Client: Which surface of the target, the energy transducer TonB from Zoogloeaceae, does this 77-residue minibinder cover?

Target: HPDIAIKAPEPKKPQPKPVKEVEKPPKPEPKPEPKPKPEPKAKPEPVKVEKPVKPVEKPVKTDKNAKADAEKARELEDRRMRELMARDSENVSQSKQLQEELARVAGAKASAARSKAQEAYVEKIRAKVKGNIVLPPGVSGDPFAIFYVDQLPDGSVIEVRLKRSTGNAQLDAAIERAIQKSSPLPKPDKPELFNRTLELKFYPLRD

Starting binder: NEKEERLEEIWEEYYPVIEPYYDIAIDVIEKGLKFKTLEEYVDSMLKFMGPDLDKEEFEYIKKEMLKEFEKLKKKKQ

Here is the predicted structure of the unmutated complex.
């Protein structure tokens, strides 16, 4: 069987963007459920329609007019009850919409803060690596490389893989050595910012 | 008390990352990369990420993390 050309699927590659652009950290559920605390001190201030209860005038004497009046009174009360229930349903729906909007705004603010913290984390890593790069002689221009770096939660570097070469093997090797020397990498401000696999772009000749 | 409240705040930061950190720990231990046990893994990680944990806070978070790891180990068997 001469032609079993099995292309091994490569291991899944992390697909992080270059660190230059902070993609929002993958937050699981976008906006899953409404906020836990609806309105902490929202006093419900319903329009008070407190009127003295009007005693129901009961029909005194009966004939066909009293029966028709009683049915009409019942129908009016049914209509009033339906209107109250519809108004209550509308108020609940409006409160729900407000809660959803407040949750959306709070989620967007939290996502932006997390993105900023993620940028700071990756930049700490890049800066430490940059400080350890020893440039080979004779490099010029504006070369860049992209590396995948696997780390442990204690910052230990366990694997460094070249994703995109600078075009200069000595420069690629210098960057790789700098990454190894930077172990342990800087810690994140919070454990949720940690990434097992980092995609790091370096411009070794830039400041 | 303030100490217990602080410990709960610290735990709330670590609880959401328990499962992904467990998956990393199992992979690392199986490959013999740096740690032989879950306790060694958690110890090294907390010393790295929690430089402001005092001895009592450290032992509390470590114990809670190992308890959650044990739950995951049973659940995934």

Consultant: Mostly loops: target L152 to S156, and a proline-rich stretch from K187 to R196 that turns briefly helical at P191 and E192. Residue numbers above 77 always belong to the target, and edits always to the binder. All structures and outcomes here are computed predictions, not measurements.

Client: What happens with Y14->F/I24->V, in helices 1 and 2?

Consultant: This variant is predicted to bind far worse than the start. Originally, binder Y14 rests on target P191, and I24 on P153 and R196. With a hydroxyl and a methylene removed, the binder has no reliable placement, so neither edit can be singled out.

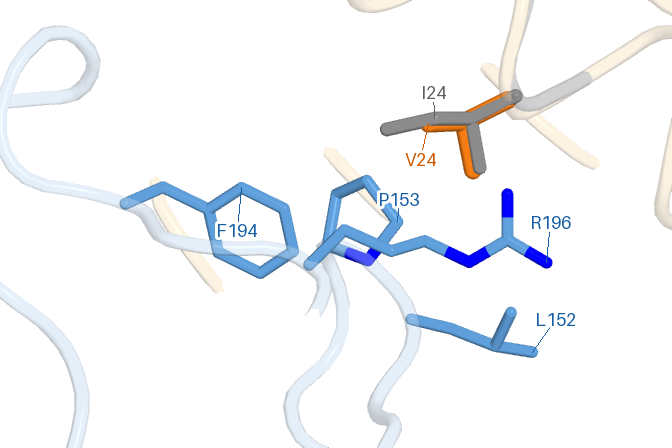
I24->V overlaid on the earlier pose near target P153 and R196, with the old side chain gray, the new one orange and target residues blue. Dashes in these pictures mark polar contacts in a single prediction; only those that persist from model to model count as bonds in the text.

Client: And P20->M/F48->H, in helices 2 and 3?

Consultant: The pair is expected to enhance affinity greatly, and becomes the running best. Binder M20 grazes target F194, where proline made no steady contact. F48 lay against P153, D154, G155 and K187; in the shifted pose, H48 keeps only D154. Histidine may suit that acidic neighbour, and losing proline may steady the helix, but the effects are not separated.

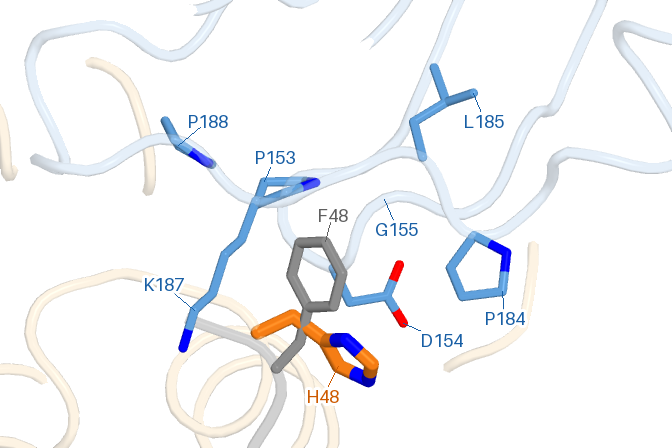
F48->H beside target P153, D154, G155 and K187.

Client: How does Y14->N/F35->I fare?

Consultant: It is predicted to bind much worse than the running best. Binder Y14 covered target P191, while the loop residue F35 met L152 and D154. No dependable complex emerges, perhaps because smaller side chains cannot replace those broad aromatic faces.

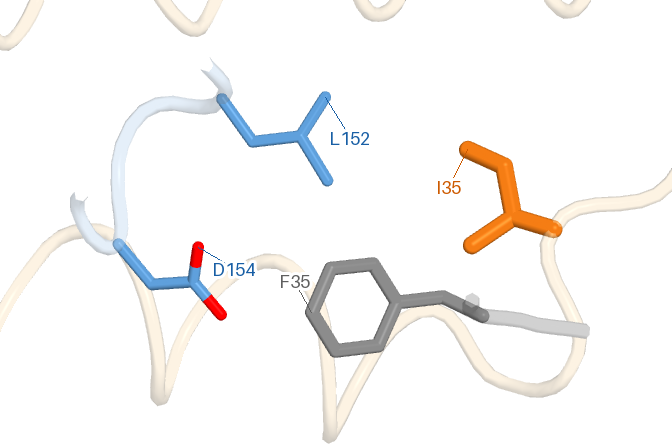
F35->I overlaid on the earlier pose, with target L152 and D154.

Client: What about D27->Y/K34->S?

Consultant: Those edits are expected to reduce affinity sharply. Binder D27, in helix 2, formed a salt bridge with target R196. The loop residue K34 paired with D154, hydrogen-bonded to S156 and leaned on L152. Losing both complementary charges may be why no convincing pose remains.

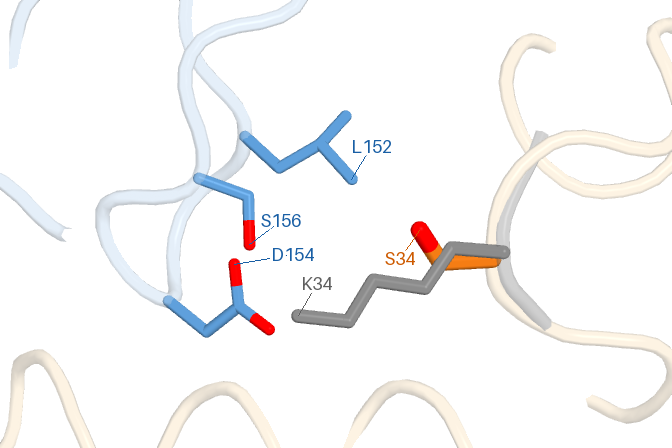
K34->S overlaid on the earlier pose, with target L152, D154 and S156.

Client: And E13->S/V17->N, in helix 1 and the following loop?

Consultant: Predicted binding is about the same, and the edits are not kept. Binder S13 retains target P191, gives up K190 and makes a backbone hydrogen bond with E192. N17 replaces valine's packing against E192 with a hydrogen bond to its backbone. The gains and losses may cancel.

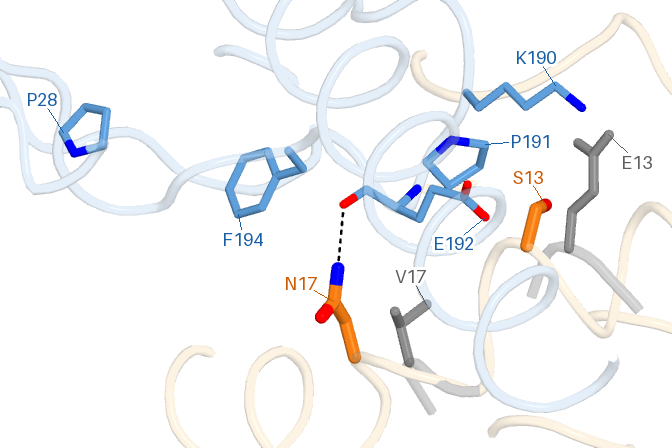
E13->S/V17->N near target K190, P191 and E192.

Client: What does H48->Y/M49->Y do in helix 3?

Consultant: It is predicted to bind far worse. Binder Y48 reaches beyond target D154 and hydrogen-bonds to the L185 backbone, while Y49 gains K187 and F194 but loses P191. Binder E13 and Y21 also lose their packing against P191, so the bulky rings may gain local contact at their neighbours' expense.

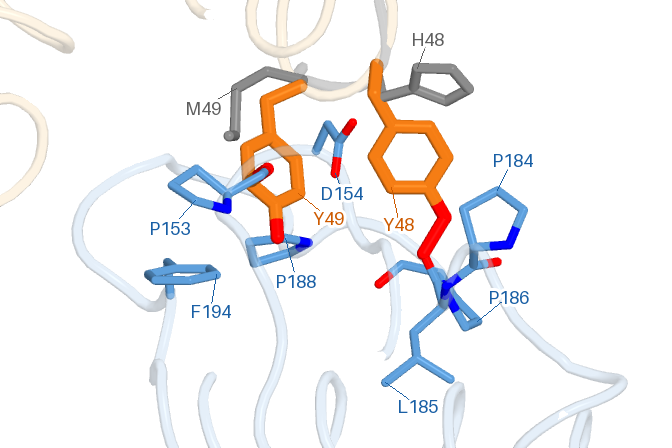
H48->Y/M49->Y near target D154, L185 and F194, with the old binder overlaid on the new pose.

Client: How about K47->R/K55->E, in helices 3 and 4?

Consultant: This variant is predicted to bind better, and both edits carry forward. Neither position touches the target steadily, before or after. The pose shifts, bringing binder M49 against target F194 and P51 against K187, while binder D52 loses its salt bridge to K187. The contacts do not clearly explain the gain.

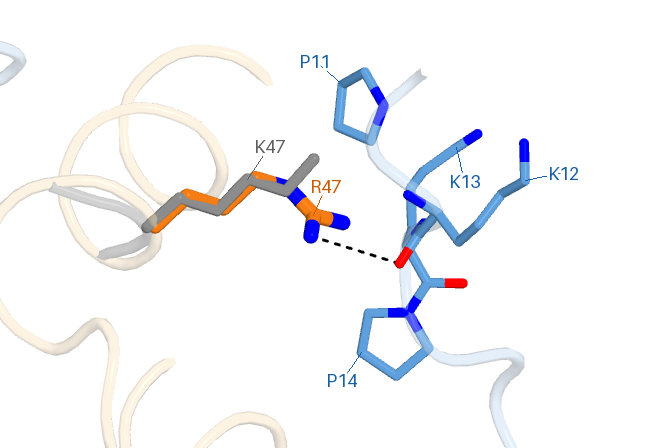
K47->R with target P11, K12, K13 and P14, the old binder overlaid on the new pose.

Client: What follows from M45->A/M49->I, both in helix 3?

Consultant: A large reduction in affinity is expected. Binder A45 still meets target P153, and I49 keeps methionine's partners and adds P191. However, binder Y21 and I24 come away from P153 as the pose moves, suggesting that the shorter side chains disturb the nonpolar cluster around that proline.

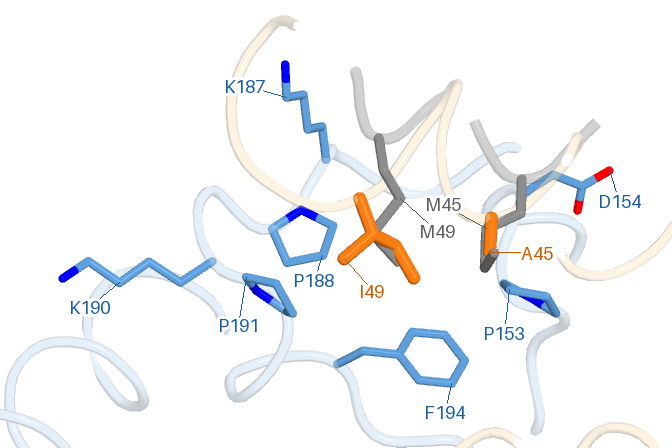
M45->A/M49->I near target P153, P188, P191 and F194.

Client: And Y14->F/M45->A?

Consultant: It is predicted to bind much worse. Binder F14 and A45 keep their respective partners, target P191 and P153, but binder Y21 loses both its packing and its hydrogen bond to P191. Methionine's bulk may help hold the binder at a suitable angle.

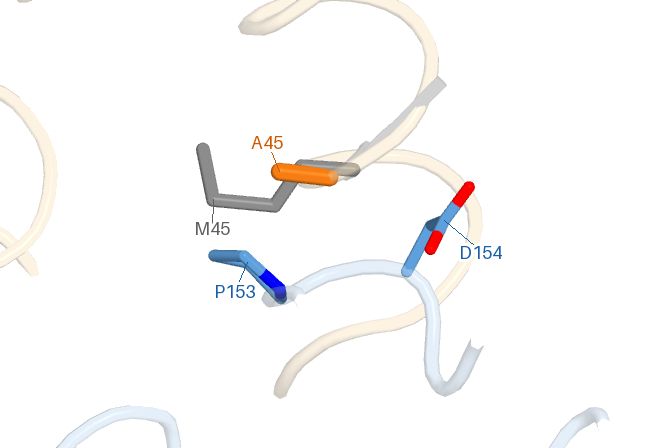
M45->A beside target P153 and D154.

Client: What about Y14->F/E64->K?

Consultant: Affinity is expected to stay about level, so the running best stands. Binder F14 sits on target P191 as tyrosine did, and position 64, in helix 4, has no steady contact either way. The hydroxyl seems dispensable here, which points to M45->A in the previous variant without proving it.

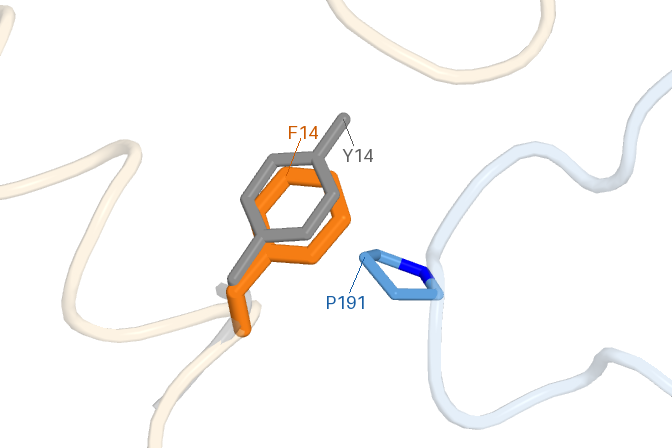
Y14->F beside target P191, with the old binder overlaid on the new pose.

Client: How does S44->G/M49->I, in helix 3, compare?

Consultant: It is predicted to bind worse. Binder S44 hydrogen-bonded to target D154, which glycine only brushes. I49 keeps P188 and gains P191, but leaves P153 and F194. Either loss could matter, and glycine may also loosen the helix.

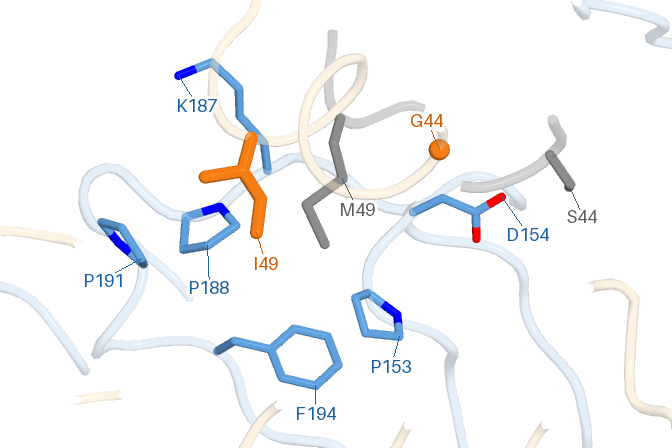
S44->G/M49->I near target P153, D154, P188 and F194.

Client: And I24->V/D27->E, in helix 2?

Consultant: These edits are expected to reduce affinity. Binder V24 holds target P153 and R196 but no longer reaches F194, while E27 preserves the salt bridge to R196. The cost may lie in thinner packing or in the longer, more flexible acid.

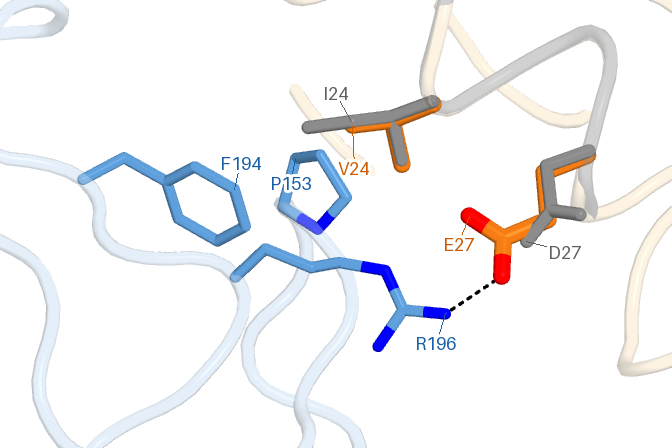
I24->V/D27->E with target P153, F194 and R196.

Client: What comes of W11->F/M49->I?

Consultant: The variant is predicted to bind far worse. Binder position 11, in helix 1, has no steady target contact with either ring, and I49 again trades target P153 and F194 for P191. Tryptophan might support the binder's own fold, so both edits remain suspects.

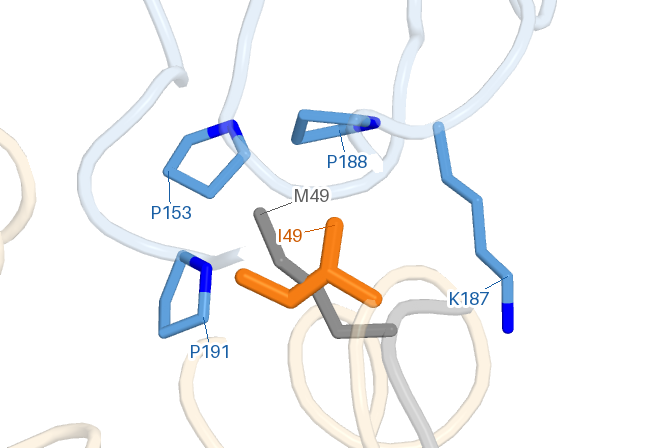
M49->I near target P153, P188 and P191, with the old binder overlaid on the new pose.

Client: How about E13->S/V28->A?

Consultant: Reduced affinity is expected. In the running best, binder E13 forms a salt bridge with target K190, which serine cannot. In helix 2, A28 only skims L152, where valine sat against it. Since E13->S appeared in a neutral pair earlier, the lost valine is the likelier cause.

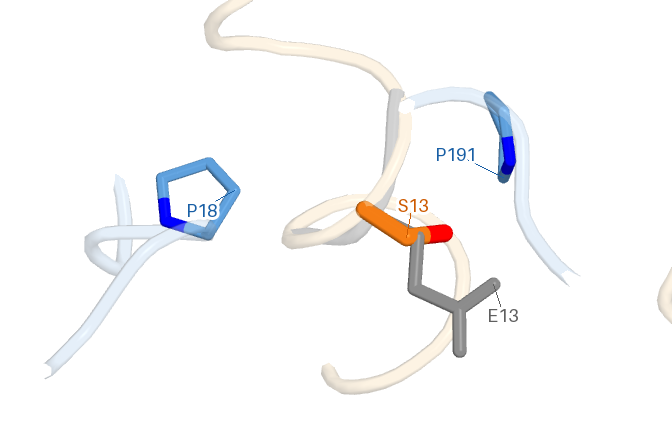
E13->S near target P191, with the old binder overlaid on the new pose.

Client: And M45->A/M49->Q?

Consultant: It is predicted to bind much worse. Binder A45 scarcely reaches target P153, and Q49 gains a hydrogen bond to that proline's backbone but loses F194. Binder Y21 also lets go of P191 and F194. The new polar bond apparently cannot replace the methionines' nonpolar packing.

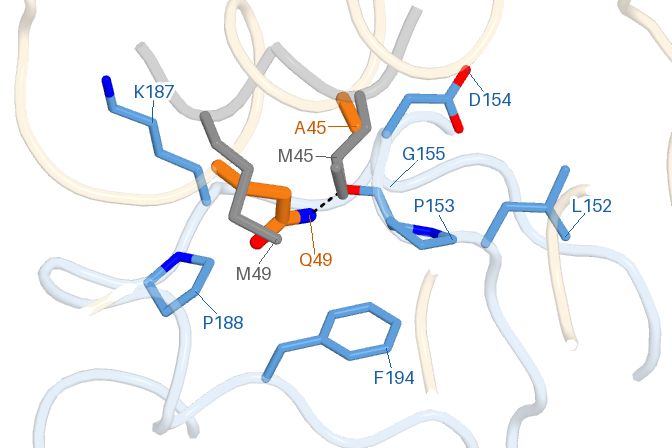
M45->A/M49->Q near target P153, D154, P188 and F194.

Client: What does Y60->M/E64->P do in helix 4?

Consultant: The pair is expected to reduce affinity greatly. Binder Y60 only grazed target P25, and binder E64 had no steady partner, yet the variant cannot be placed reliably. Those contacts explain little; proline may disrupt the helix.

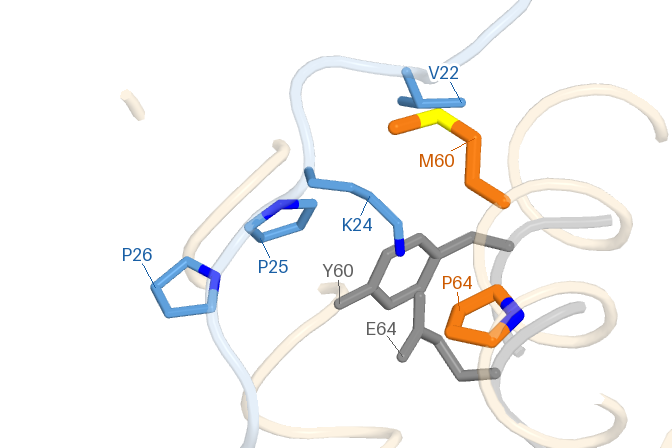
Y60->M/E64->P overlaid on the earlier pose, near target K24, P25 and P26.

Client: Which design comes out best overall?

Consultant: The one carrying P20->M/K47->R/F48->H/K55->E, which is predicted to bind far better than the start, with a confidently modelled interface. In it, binder H48 hydrogen-bonds to the backbones of target D154 and L185, linking the two loops.

Final binder: NEKEERLEEIWEEYYPVIEMYYDIAIDVIEKGLKFKTLEEYVDSMLRHMGPDLDEEEFEYIKKEMLKEFEKLKKKKQ

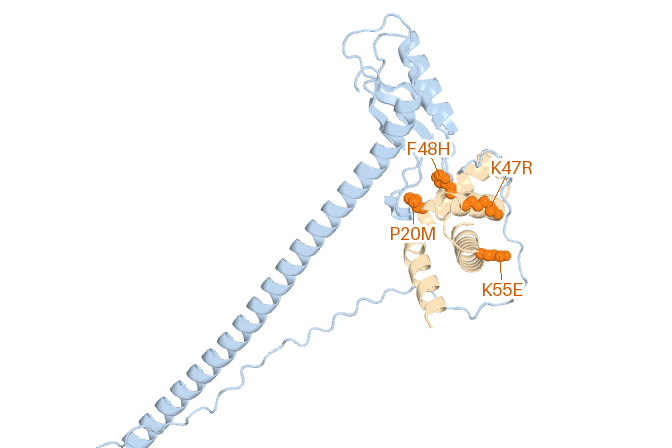
The final complex, with the target pale blue, the binder pale orange and side chains that differ from the start as orange spheres.

Client: So what does this target want from a binder?

Consultant: The predictions favor a nonpolar cluster around target P153 and F194, built from aromatic Y21 and Y41, aliphatic I24, and flexible M45 and M49 on the binder. Beside it, binder V28 and F35 cover target L152, and an aromatic ring at position 14 covers P191. They also favor polar partners for target D154, namely binder K34, S44 and a compact H48, and an acid at binder position 27 facing R196.

Because the edits came in pairs, individual preferences remain inferences. Still, the predictions argue against shortening the central nonpolar side chains, placing tyrosines at both 48 and 49, removing the charges at 27 and 34 together, or introducing proline into a supporting helix.